Designing a nanobody against Gar1

The target was Gar1 from Thermoprotei, a protein of the H/ACA RNA-protein complex, and the sequence used may be just one domain of it.

Target: MEINNSILLFHTPGTFVEPLGKVLHVSKSGRLIIKAYTKPPPVNTIVFDENLDEIGFVYDVMGPVSSPYISVQVEKSKIKLENLVGRVVFIKLKKFKRRRRTHGR

Starting nanobody (VHH): QVQLVESGGGLVQAGGSLRLSCAASGSISGFYDVGWYRQAPGKQREVVATSNVILGDRYADSVKGRFTISRDNDKNTVDLQMNNLKPEDTADYYCRAVRFDEYGPMLKYWGQGTQVTVSS

In silico complex, binder last:
């Protein structure tokens, strides 16, 4: 893999997207099958291609906990699905709760 | 609001070189992905080269080894050096930049394009 450990482990300030994993193949039903790099995101998480164009969403999480696979339902893609095999797809990072300090009251 | 303006297109003979430049009205250091796309008549727009903060510089197979993308944060430009040009490289070339807002949508900006014609 030449997404090195720095990419897999780091969230730089202002980074709102992370790689989900590499596309292994296209299923018979036309879904992308992804070997996840990290903990699987929730079902319905929006998925982007490597050019950061939205292509679909996480349909299902499969396989063993130690080596999970992700099924992605494609809704549109500018790239033929067969040509996505071997390429990385991305998700937008989950919105996180930010602590706020209240002045007065 | 970011405006992208391409320049450097023109007519060149096969085997020749051109350098395209994309000037941005805002800082390009804040973009997650910047790149060059092209569209030949009757074809869909396709990626040519991108500079991505996660994946680095990437090229379409058809241009690998001939084209080089570069960022110049001081000049606020994204350039595409095109060497050993072929008639198949004839197209309108577009600059694209992508920024994410923390809570908002992905923001994509396109330039107006610059025409490259490669004669045989």

The site on Gar1 comprised strand residues Val17, Pro19, Phe48, Arg87, Val88, Phe90 and Lys92, and loop residues Gly14, Thr15, Phe16, Glu50, Asn51, Leu52 and Asp53. Numbering runs sequentially along each chain and follows no antibody scheme.

All structures and outcomes here were computed, and none was measured. Each step edited the nanobody and was compared with the parent sequence, meaning the best design up to that point.

Step 1. Asp101→Val and Glu102→Asn, in CDR3, were predicted to be harmful. Glu102 had rested against Gar1's Phe16, while Asp101 only grazed the target's Phe16 and Lys92. The variant had no reliable pose; losing two acids near a lysine-rich stretch of Gar1 may have mattered.

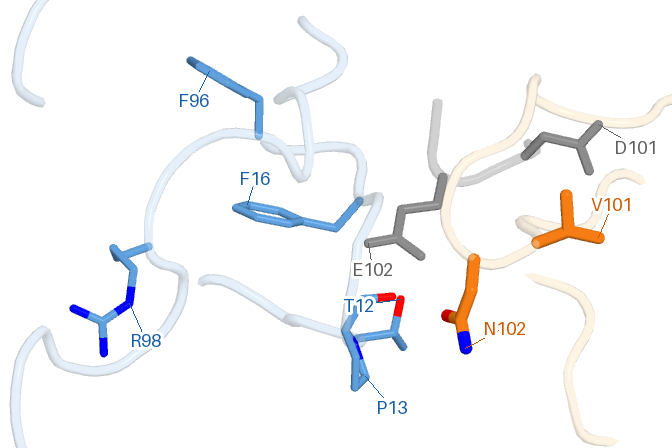
Asp101→Val and Glu102→Asn near Gar1's Phe16 and Phe96, with old side chains gray, new ones orange and target residues blue. Dashes in these pictures mark polar contacts in a single prediction; the text follows the consensus of the predictions, so the two can differ.

Step 2. With Leu55→Gly and Arg58→Ser in CDR2, the predicted effect was strongly negative. Leu55 had lain against the target's Glu50 and Phe90, and Arg58 had formed a salt bridge with that glutamate. The variant could not be placed with confidence, plausibly because hydrophobic contact and charge pairing were removed together.

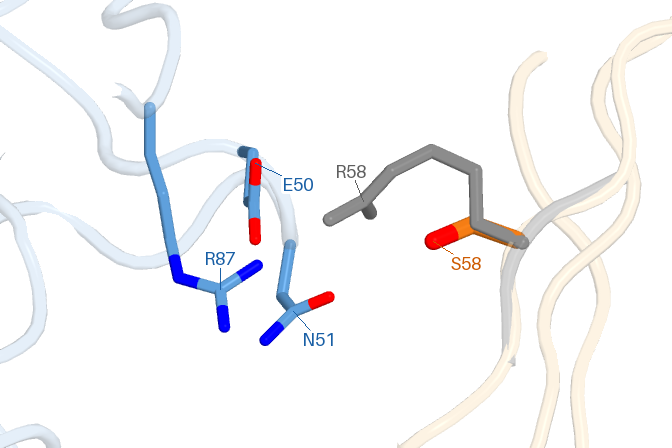
Arg58→Ser, overlaid on the parent's pose, with Gar1's Glu50, Asn51 and Arg87.

Step 3. Ile54→Tyr, in CDR2, was predicted to be harmless. The isoleucine had touched Gar1's Ile7, Pro19 and Phe90. In a shifted pose, the tyrosine kept the latter two, reached the target's Met1, Val17 and Glu18, and hydrogen-bonded to the Val17 backbone. The added contacts brought no advantage, and the parent sequence stayed.

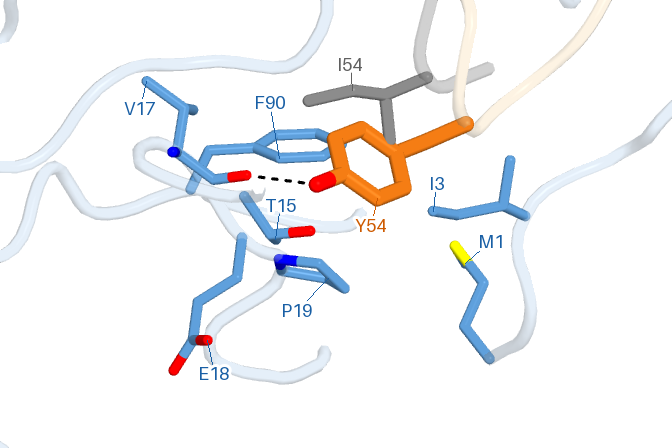
Ile54→Tyr with Gar1's Val17, Glu18, Pro19 and Phe90.

Step 4. Tyr32→Phe in CDR1 and Tyr103→Gln in CDR3 left the modelled interface about as good as before. Tyr32 had met the target's Thr15 and Val17, whereas phenylalanine sat among Gar1's Phe10, Val17, Leu52 and Phe90. Gln103 gave up the tyrosine's contact with the target's Lys95. The pair was not kept.

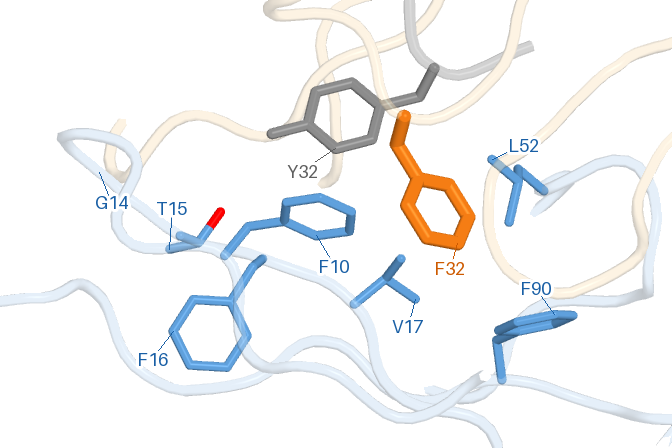
Tyr32→Phe with Gar1's Phe10, Val17, Leu52 and Phe90.

Step 5. After Arg96→Leu and Glu102→Met in CDR3, the nanobody was predicted to bind far worse. Arg96 had made a salt bridge to Gar1's Asp53 and a hydrogen bond to the backbone of its Asn51, neither possible for a leucine side chain. Glu102, beside the target's Phe16, lost its charge too. No trustworthy pose emerged to separate these effects.

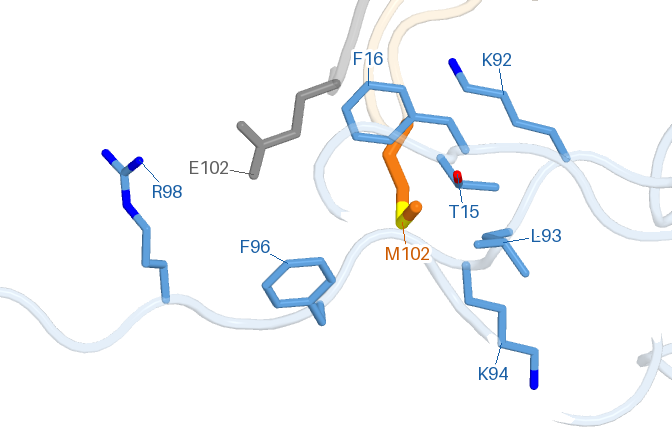
Glu102→Met, overlaid on the parent's pose, with Gar1's Phe16, Lys92 and Lys94.

Step 6. With Tyr32→Phe and Asp33→Val in CDR1, the modelled interface improved. Phe32 kept the target's Thr15 and Val17 and added its Leu52 and Phe90. Asp33 had hovered near Gar1's Glu50 and Leu52, whereas valine settled against the target's Asn51 and Leu52. The nanobody's Asn52 also gained a hydrogen bond to the backbone of Gar1's Glu50. Removing an acid from beside an acidic and hydrophobic loop probably helped, though neither edit was tested alone. Both entered the parent sequence.

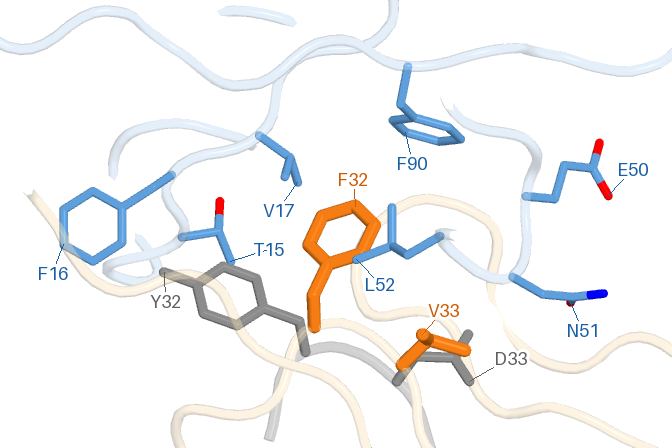
Tyr32→Phe and Asp33→Val with Gar1's Val17, Glu50, Asn51, Leu52 and Phe90.

Step 7. For Tyr103→Gln alone, the predicted effect was neutral. The tyrosine now lay along Gar1's Lys95, Phe96 and Lys97, and glutamine retained only Lys95. Those outlying contacts apparently contributed little, and the parent sequence was unchanged.

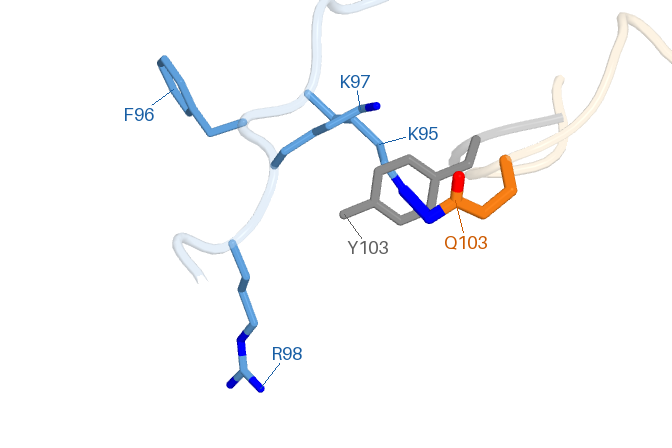
Tyr103→Gln with Gar1's Lys95, Phe96 and Lys97.

Step 8. Met106→Leu, in CDR3, was predicted to be helpful. Both side chains leaned on the target's Phe48 and Leu52, so the contacts alone did not explain the gain. The branched, less flexible leucine may have fitted that hydrophobic patch more snugly. It was carried forward.

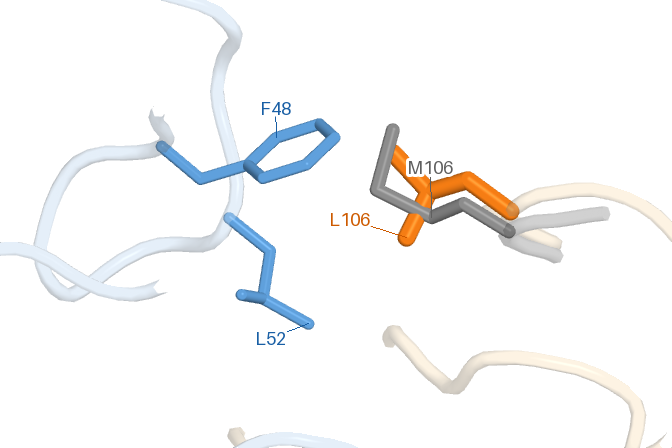
Met106→Leu with Gar1's Phe48 and Leu52.

Step 9. Val33→Tyr made the modelled interface deteriorate. Valine had touched Gar1's Asn51; tyrosine did too, adding a hydrogen bond to it and a contact with the target's Leu52. However, the nanobody's Phe32 lost Gar1's Thr15, and its Phe100 exchanged the target's Phe48 for Thr15. The bulky ring may have unsettled its neighbours, and valine stayed.

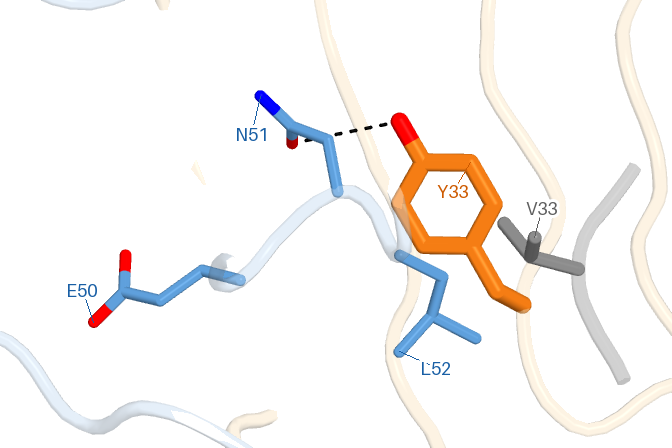
Val33→Tyr with Gar1's Glu50, Asn51 and Leu52.

Step 10. Asn52→Asp in CDR2 and Glu102→Arg in CDR3 were predicted to be very harmful. Asn52 had hydrogen-bonded to the backbone of Gar1's Glu50, and Glu102 had touched the target's Phe16. The pose became uncertain. Either edit could have caused repulsion, with aspartate near that glutamate and arginine near Gar1's lysines.

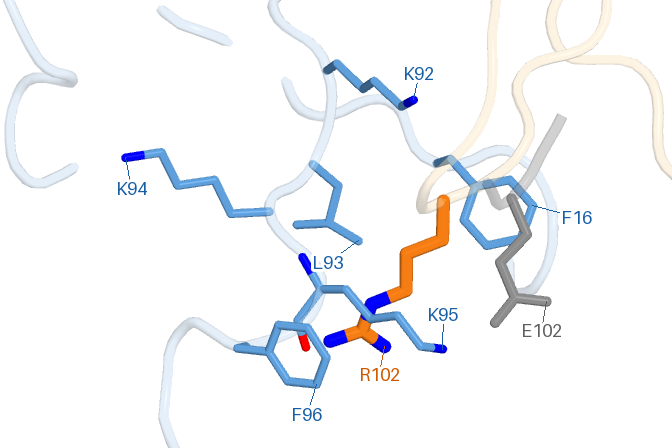
Glu102→Arg, overlaid on the parent's pose, with Gar1's Phe16, Lys92, Lys94 and Lys95.

Step 11. The predicted effect of Gly104→Leu, in CDR3, was negative. The glycine backbone had hydrogen-bonded to Gar1's Lys92, which leucine merely brushed, and the nanobody's Ile54 lost the target's Phe90. Glycine perhaps allowed a loop shape that leucine could not adopt, and it was retained.

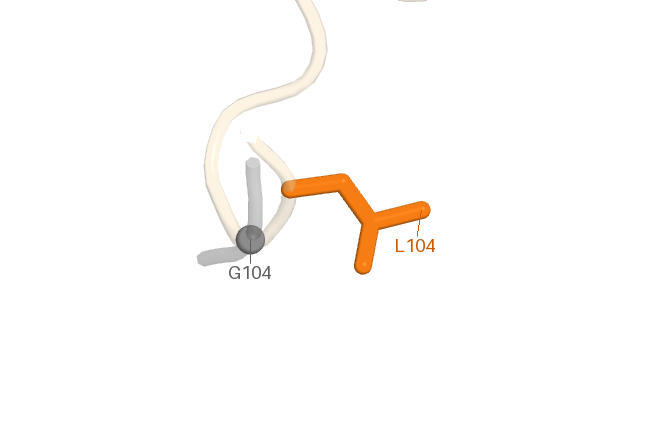
Gly104→Leu, with no target residue close enough to be drawn.

Step 12. Carrying Val98→Ala and Tyr103→Phe in CDR3, the nanobody was predicted to bind better. Alanine preserved the valine's contact with Gar1's Leu52, and the nanobody's Phe100 regained that same leucine. Phe103 lost the target's Lys95 and only skimmed its Lys92. The smaller alanine may have made room for Phe100, but the edits were not separated. Both joined the parent sequence.

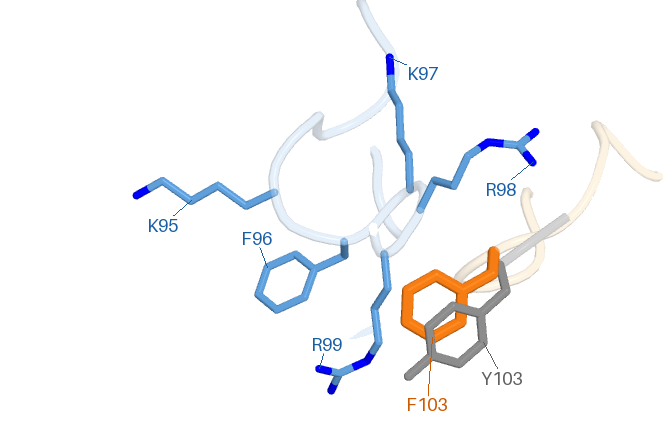
Tyr103→Phe with Gar1's Lys95, Phe96 and Lys97.

Step 13. Arg58→Leu and Arg96→Thr were predicted to be harmful. Leu58 still touched Gar1's Glu50 but could form no salt bridge, and Thr96 lost the arginine's links to the target's Asn51 and Asp53. New hydrogen bonds to those two residues, from the nanobody's Lys108 and Tyr37 respectively, apparently did not compensate. Both arginines stayed.

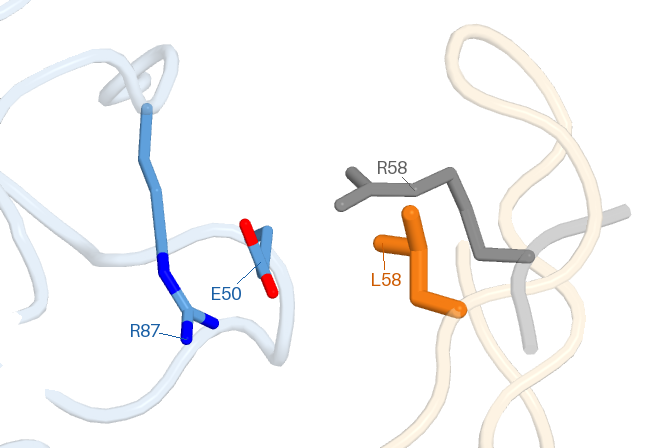
Arg58→Leu with Gar1's Glu50 and Arg87.

Step 14. Ile54→Tyr, tried on the current parent sequence, had essentially no predicted effect. Isoleucine now touched only the target's Phe90, and tyrosine added its Pro19. Again the larger side chain offered nothing extra, and it was set aside.

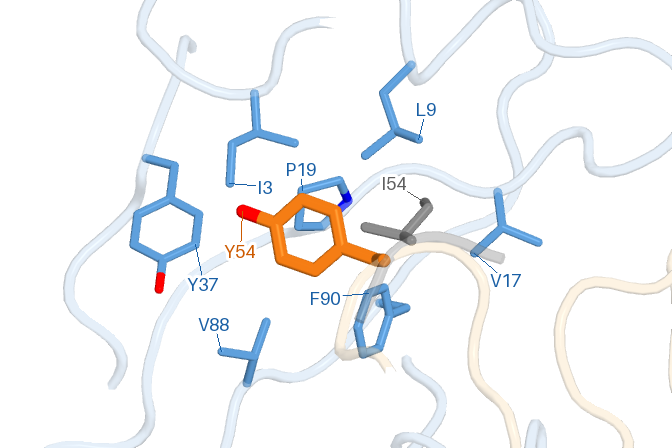
Ile54→Tyr with Gar1's Val17, Pro19, Val88 and Phe90.

Step 15. Gly30→Lys in CDR1 and Phe103→Leu in CDR3 were predicted to be harmless. Gly30 had been at the fringe of Gar1's Gly14 and Thr15, and lysine found no lasting partner. Leu103 traded a glancing contact with the target's Lys92 for one with its Lys95. Both positions seemed peripheral, and neither edit was kept.

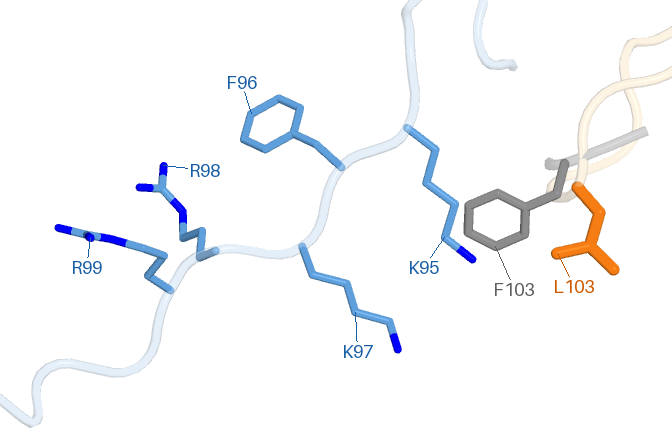
Phe103→Leu with Gar1's Lys95, Phe96 and Lys97.

Step 16. With Leu55→Asn and Asp101→Ser, the modelled interface deteriorated sharply. Leu55 had covered Gar1's Glu50, Val88 and Phe90, whereas asparagine offered only a hydrogen bond to that glutamate. Ser101, like the aspartate, hardly reached the target's Phe16 and Lys92. Lost hydrophobic contact seemed the likelier cause, although the missing charge could have contributed. The pair was dropped.

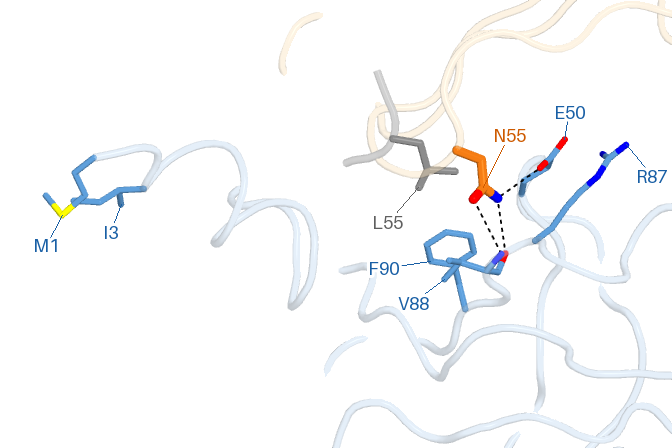
Leu55→Asn with Gar1's Glu50, Val88 and Phe90.

Step 17. Phe103→Gln made no appreciable difference to predicted binding. Both side chains only grazed Gar1's Lys92, again suggesting a tolerant position, and the parent sequence stood.

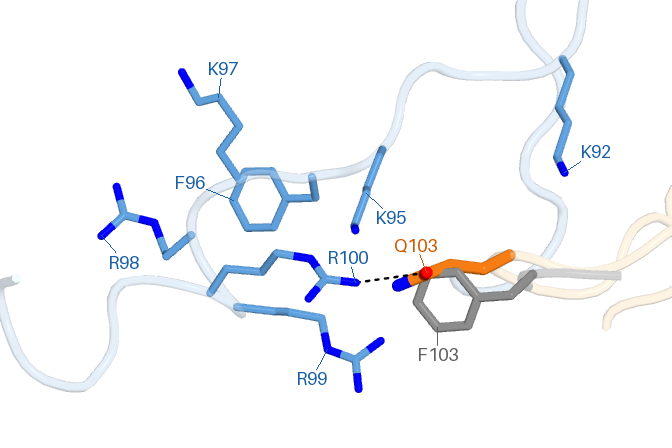
Phe103→Gln with Gar1's Lys92, Lys95 and Phe96.

The best design was therefore that of step 12, carrying Tyr32→Phe, Asp33→Val, Val98→Ala, Tyr103→Phe and Met106→Leu. It was predicted to bind far better than the starting nanobody, with a confidently modelled interface.

Final nanobody: QVQLVESGGGLVQAGGSLRLSCAASGSISGFFVVGWYRQAPGKQREVVATSNVILGDRYADSVKGRFTISRDNDKNTVDLQMNNLKPEDTADYYCRAARFDEFGPLLKYWGQGTQVTVSS

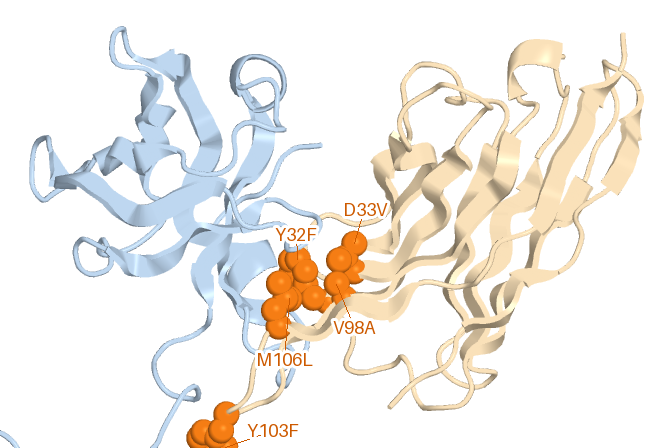
The final complex, with Gar1 pale blue, the nanobody pale orange and side chains that differ from the start as orange spheres.

Overall, the predictions favored hydrophobic cover for Gar1's Val17, Phe48, Leu52, Val88 and Phe90. The nanobody supplied it with aromatic rings at 32 and 100, leucines at 55 and 106, and isoleucine or tyrosine at 54. Compact, nonpolar side chains at 33 and 98 suited the edge of this patch.

They also favored keeping the nanobody's polar anchors: Arg58 facing Gar1's Glu50, Arg96 and Lys108 facing its Asp53, Asn52 bonded to the target's Glu50 backbone, and Gly104 bonded to its Lys92. Nanobody position 103 accepted varied side chains.

The changes to avoid were a bulky ring at nanobody position 33 and a large side chain at 104. With less certainty, because these edits came in pairs, the predictions also disfavored a tiny or polar residue at 55, an acid at 52, and removing the charges at 58, 96, 101 or 102.